# Shaping a minibinder against D-dopachrome decarboxylase

A glycine, the one residue without a side chain, sits in a loop of human D-dopachrome decarboxylase, leaving its backbone open to an approaching protein. Around it lies a mix of charged and hydrophobic residues, the site for the 91-residue helical minibinder followed here. All the structures and binding effects described were computed, and none was measured.

Target sequence: PFLELDTNLPANRVPAGLEKRLCAAAASILGKPADRVNVTVRPGLAMALSGSTEPCAQLSISSIGVVGTAEDNRSHSAHFFEFLTKELALGQDRILIRFFPLESWQIGKIGTVMTFL

Starting binder: MSEEEARAIARRLIREAIEEYERADRERGLSYEEIQRIKQKYLDKFEAEGIEGPALNRYWNFIDEFKAMVRQHGMSPEEALRLVRAKFLGE

Backbone model:
Amino acid sequence: PFLELDTNLPANRVPAGLEKRLCAAAASILGKPADRVNVTVRPGLAMALSGSTEPCAQLSISSIGVVGTAEDNRSHSAHFFEFLTKELALGQDRILIRFFPLESWQIGKIGTVMTFL
Amino acid sequence: MSEEEARAIARRLIREAIEEYERADRERGLSYEEIQRIKQKYLDKFEAEGIEGPALNRYWNFIDEFKAMVRQHGMSPEEALRLVRAKFLGE
């Protein structure tokens, strides 16, 4: 899985170690091995969410097999919102999550795609 | 443990997992929760056998492709299991 967390919080307002804690949380929530979870945290961005530039965050989640239905994503959303509101001290109305189902052929690894691994 | 031994055990466990998925589908159908329960059951068996590295990665690749067929593409579990059996077991 690939997780990208964008926020307009300045870097000094993002808790240290968040990327590792998000890796562990995503592994648990998505049912994926932790060493296959890739996290990027991008602080200090110019962002507007719902027309407001107040503190906010957007999480993008790309994964094979676990983000392909509304029911599954509703469950994931609940768990990731709990994590993000706690870690970033943001209200639920200042966070959005996007889910991107991936296919094995869309992930390049070791000079090939996951289809052939 | 040798790589040959690990691959043989992984092949056996993947076959057992597929057979358990087939039974569960016939008897109850495969909800997301049931897919996850059986996945974890066999992951625990991999751990109990001490399987790591490439053999364990093959199990995860099987699980990823199976879940994508069923949960992303809406393929029937019966057809999905036939395809992963062919790919991961050569059957």

Most initial contacts came from the binder's helix 3, including salt bridges from D64 to target K32 and R36. Each round mutated the best design so far, called the reference, and was compared with it.

## Round 1: Q72N

Predicted binding after Q72N was reduced. On helix 3, binder Q72 had hydrogen-bonded to target E103 and the backbones of G65 and L102, while resting against G65 and P101. Asparagine is one carbon shorter and perhaps could not span those partners, though the variant could not be placed reliably.

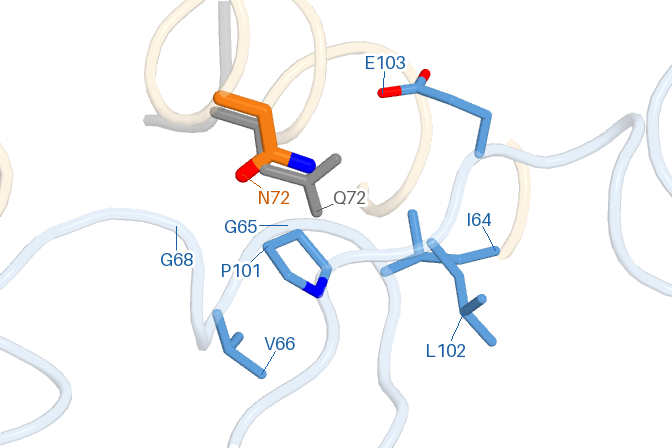
Q72N, with the old side chain in gray, the new in orange, and target residues including G65, L102 and E103 in blue. These views use one predicted model apiece and draw its polar contacts as dashes; only those that persist from model to model count as bonds in the text.

## Round 2: Q36L

The Q36L mutation seemed to hurt modelled binding. Binder Q36, on helix 2, had no consistent contact with the target, and the leucine's contacts were unknown, leaving the loss unexplained.

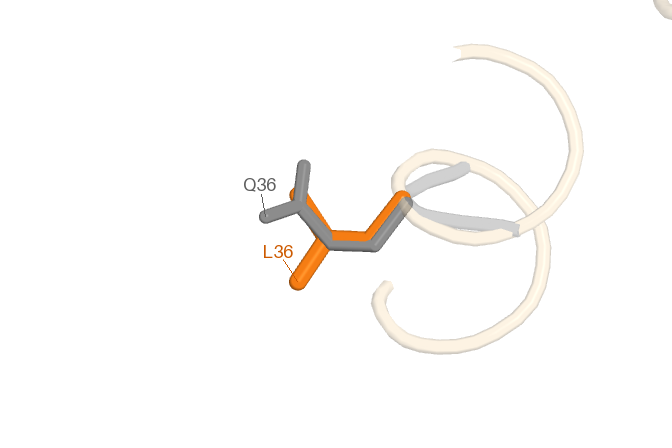
Q36L, with the old binder overlaid on the new pose and no target residue near enough to draw.

## Round 3: W60Y

The thing to know about W60Y is that it left the predicted interaction about the same. Tyrosine kept this helix 3 position against target P33 and also reached R36. Binder Y32 and Q36 gained hydrogen bonds to the target backbone, but binder D64 lost its bridge to target R36, perhaps offsetting the gains. Tryptophan stayed.

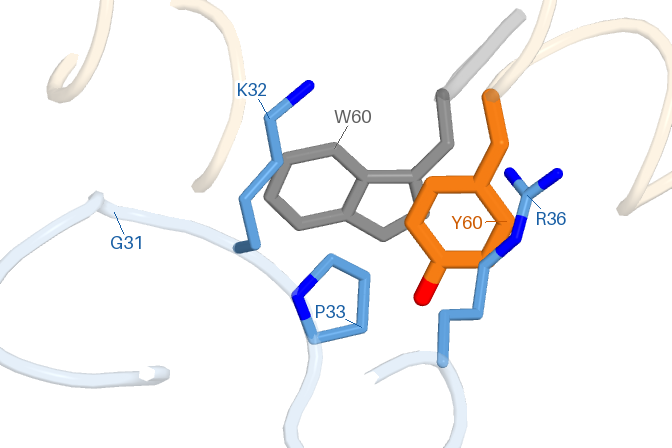
W60Y beside target G31, K32, P33 and R36.

## Round 4: R71D

Variant R71D behaved much like the reference in the predictions. On helix 3, a salt bridge to target D72 gave way to two neighbouring negative charges, while binder W60 gained contact with target G31. The contacts do not readily explain this tolerance. Arginine was retained.

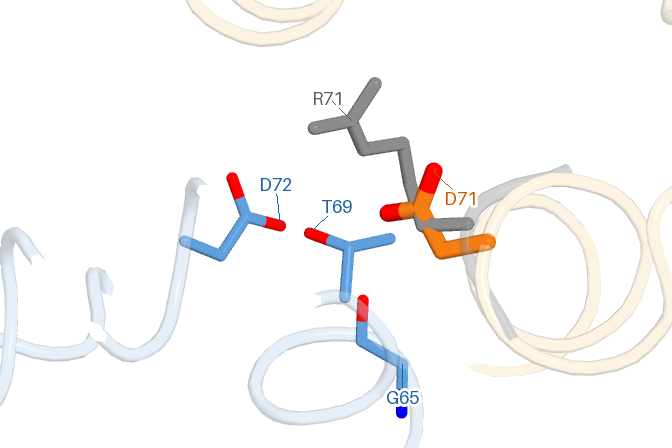
R71D with target G65, T69 and D72.

## Round 5: E65L

Computed binding fell after E65L. Binder E65, on helix 3, had only grazed target S104, M114 and T115, and the variant found no dependable binding position. Leucine may have been a poor match for that partly polar patch.

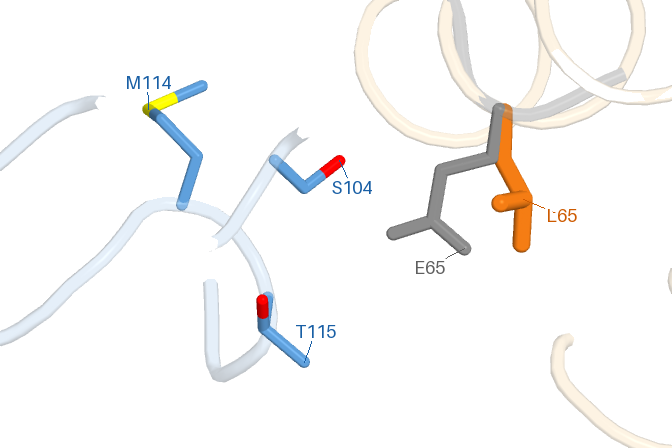
E65L near target S104, M114 and T115.

## Round 6: R71L

The R71L mutation appeared to harm predicted binding, and left the binder's placement uncertain. Leucine cannot form a salt bridge with target D72, but neither could the tolerated aspartate, so that loss alone is an unlikely explanation.

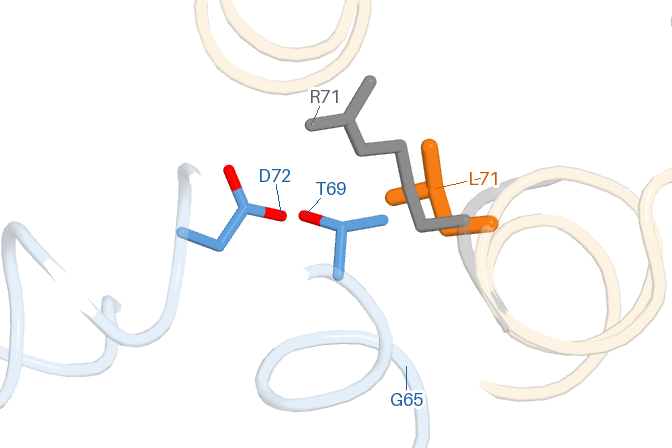
R71L alongside target G65, T69 and D72.

## Round 7: W60I

W60I weakened the modelled interaction, with no convincing arrangement of the complex. Both tryptophan and tyrosine had lain against target P33. Aromatic faces stack well on proline rings, which suggests that branched isoleucine lacked the shape for the job.

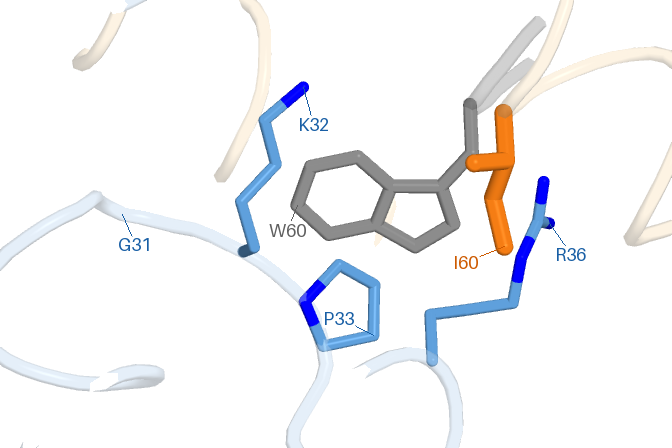
W60I with target G31, K32, P33 and R36.

## Round 8: Q72W

Variant Q72W came out as a poorer predicted binder and could not be positioned with confidence. A bulky indole probably could not reproduce the glutamine's hydrogen bonds to target G65, L102 and E103.

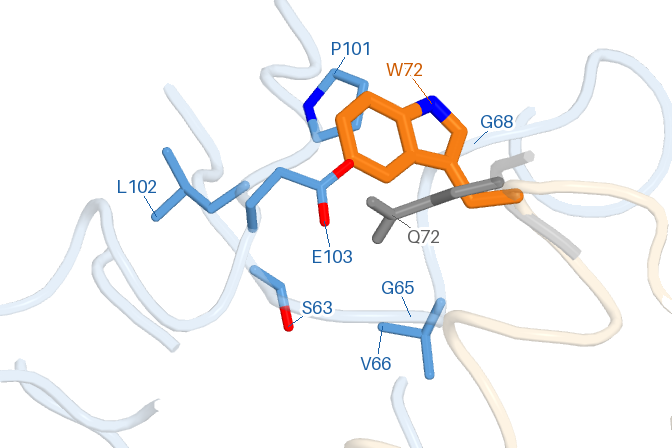
Q72W among target residues including G65, P101, L102 and E103.

## Round 9: A68S

Expected binding dropped after A68S. Binder A68, on helix 3, had lightly brushed target I64 and G65. A hydroxyl there may have lacked a hydrogen-bond partner, but no trustworthy structure emerged to check this.

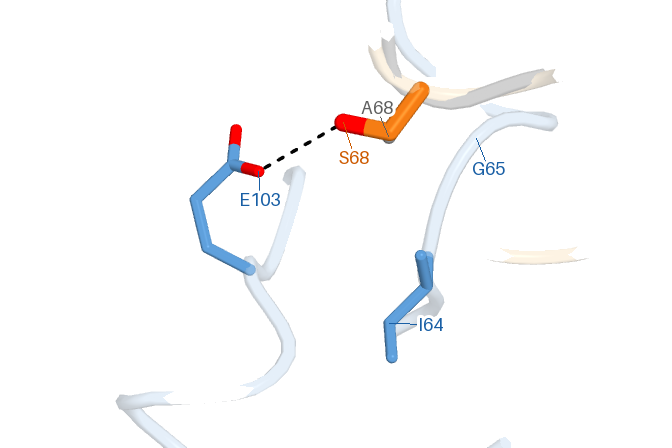
A68S near target I64, G65 and E103.

## Round 10: K67L

The K67L mutation helped predicted binding and replaced the starting design as the reference. Both side chains reached from helix 3 to lie against target G65. With that contact unchanged, one plausible benefit was removing a positive charge near target K32.

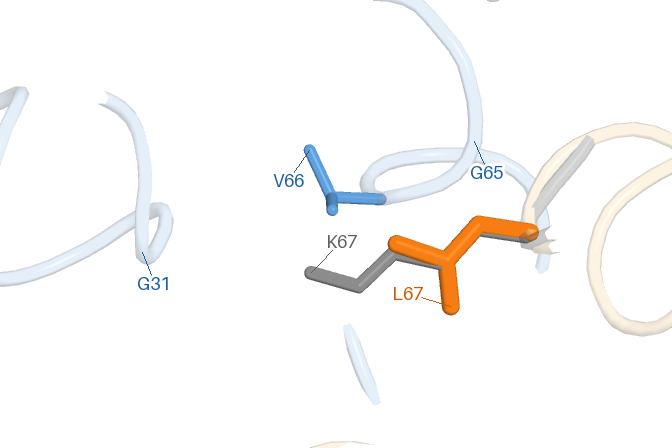
K67L beside target G31, G65 and V66.

## Round 11: K39Q

K39Q slightly strengthened the computed interaction and was carried forward. Lysine and glutamine both hydrogen-bonded from helix 2 to the backbone of target G31, so that bond apparently needed no charge. Binder W60 lost contact with target K32, which hardly explains the small gain.

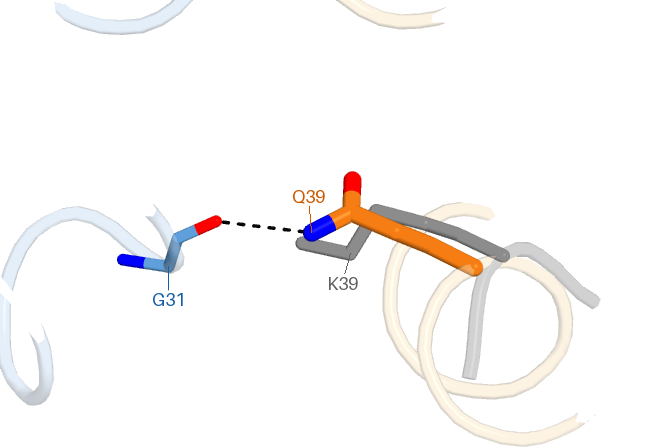
K39Q with target G31.

## Round 12: L67D

Variant L67D was predicted to bind about as well as the reference. Aspartate still touched target G65 and added a salt bridge to K32, while binder Q39 and N61 lost hydrogen bonds to the target backbone. The tie fits the idea that removing lysine mattered more than adding hydrophobicity. Leucine stayed.

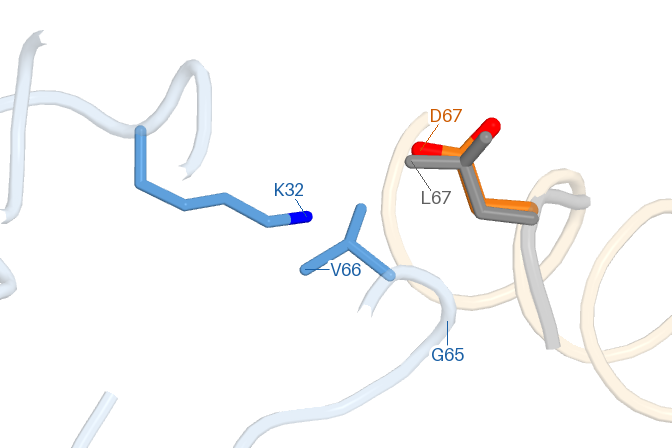
L67D beside target K32, G65 and V66.

## Round 13: R71E

Modelled binding after R71E was reduced. Glutamate hydrogen-bonded to the backbone of target V66 but put a like charge beside D72. Aspartate had been tolerated despite similar repulsion, so the damage may have lain elsewhere: binder L67 lost contact with target G65, and binder Q39 and N61 lost their bonds to the target backbone.

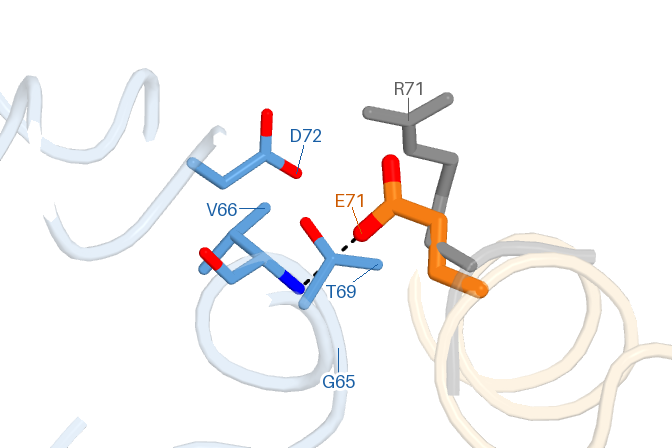
R71E with target G65, V66, T69 and D72.

## Round 14: Q39K, R58L, M69L and H73K

Together, Q39K, R58L, M69L and H73K seemed to hurt predicted binding. Binder K39 kept the bond to target G31, while binder K73 traded histidine's hydrogen bond and packing with target E103 for a salt bridge. Neither new leucine engaged the target steadily, though the old arginine had skimmed target L117.

Binder N61, Q72 and K87 also lost hydrogen bonds to target R36, E103 and T115, respectively. Those losses may have outweighed the new bridge, but no single mutation can be blamed.

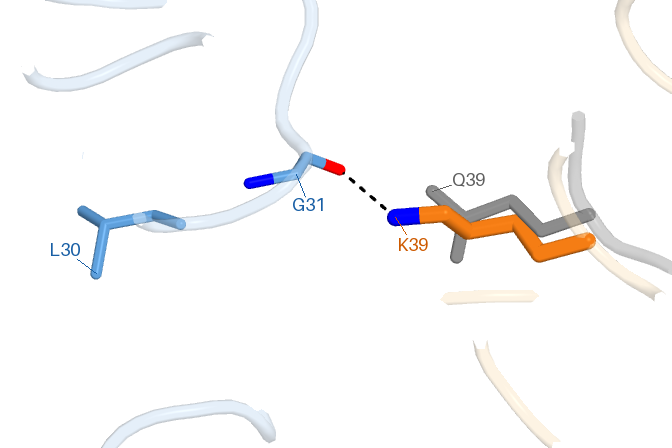
Q39K near target L30 and G31.

## Round 15: Q72K

The thing to know about Q72K is that it greatly weakened the predicted interaction. Lysine formed a salt bridge with target E103 and kept the bond to L102, but its other backbone bond moved from G65 to I64. Binder Q39, N61 and D64 each lost a contact, suggesting that accommodating lysine disturbed the wider interface.

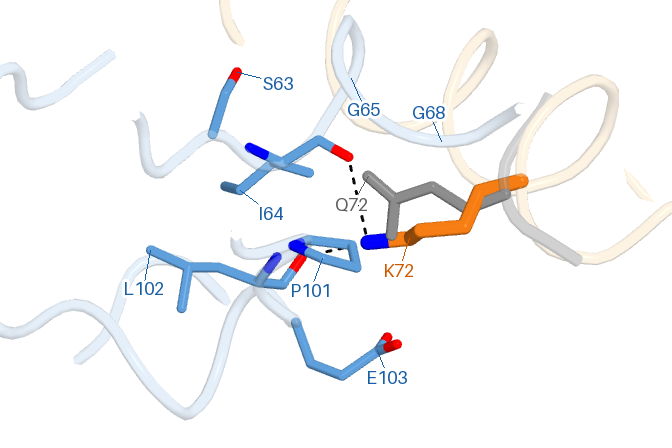
Q72K among target residues including I64, G65, L102 and E103.

## Round 16: I63M

Variant I63M behaved as a slightly improved binder in the predictions and became the reference. Neither side chain consistently touched the target from this helix 3 position. Binder Y32 gained packing against target V66 while binder H73 lost its packing against target E103, hinting at a small shift in seating.

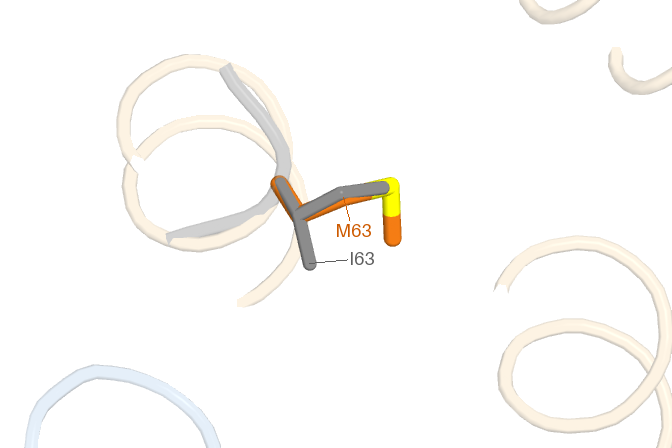
I63M, with no target residue near enough to draw.

## Round 17: Y21F, L43A, I51V and K87H

The combination of Y21F, L43A, I51V and K87H helped computed binding and was kept. Binder positions 21 (helix 1), 43 (helix 2) and 51 (a loop) had no lasting target contact before or after. On helix 4, K87H gave up a hydrogen bond to the backbone of target T115. The contacts do not explain the gain, and no one mutation can take the credit.

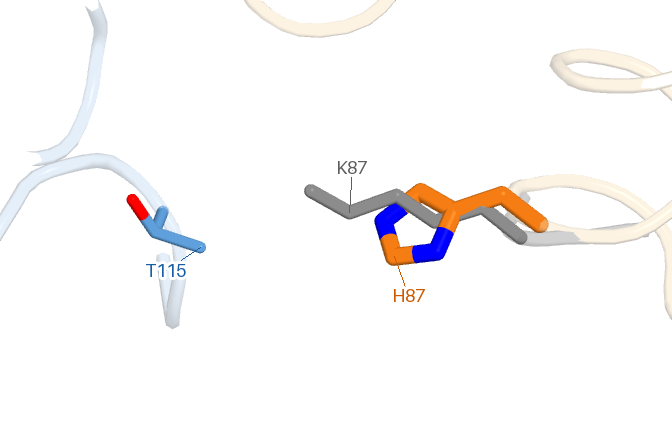
K87H with target T115.

## The final design

The best design carried Y21F, K39Q, L43A, I51V, I63M, K67L and K87H. It was predicted to bind far better than the start, with moderate confidence in its modelled interface.

Final binder: MSEEEARAIARRLIREAIEEFERADRERGLSYEEIQRIQQKYADKFEAEGVEGPALNRYWNFMDEFLAMVRQHGMSPEEALRLVRAHFLGE

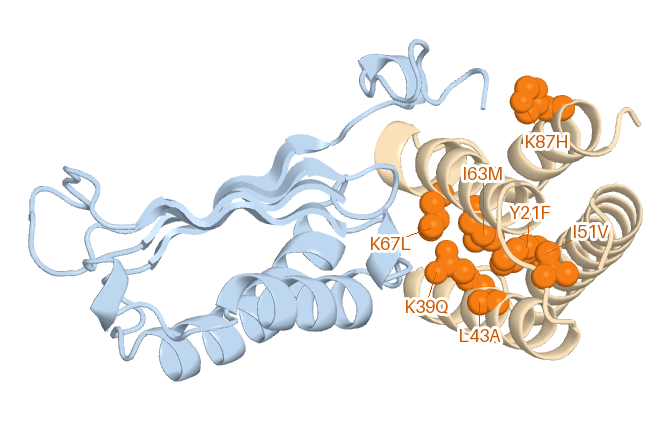
The final complex, with the target in pale blue, the binder in pale orange and the mutated side chains as orange spheres.

## What this target wants

The predictions favor an interface built on the binder's helix 3. Glutamine at 72 linked target G65, L102 and E103, and shorter, bulkier and positively charged replacements all fared worse. They also favor an aromatic ring at binder position 60 against target P33, and leucine or aspartate over lysine at binder position 67. On helix 2, glutamine at 39 had a slight edge for bonding to target G31.

Binder D64 paired with target K32 and R36, binder N61 bonded to target R36 and L117, and binder Y32 lay against target V66, D72 and H76, though no alternatives were tested. At binder position 71, arginine supplied a salt bridge to target D72, yet aspartate did about as well.

In the binder, the predictions argue against leucine at 36, 65 or 71, glutamate at 71 and serine at 68. They also favor judging the interface as a whole, since a new salt bridge never brought a predicted gain, while some mutations outside the contact surface did.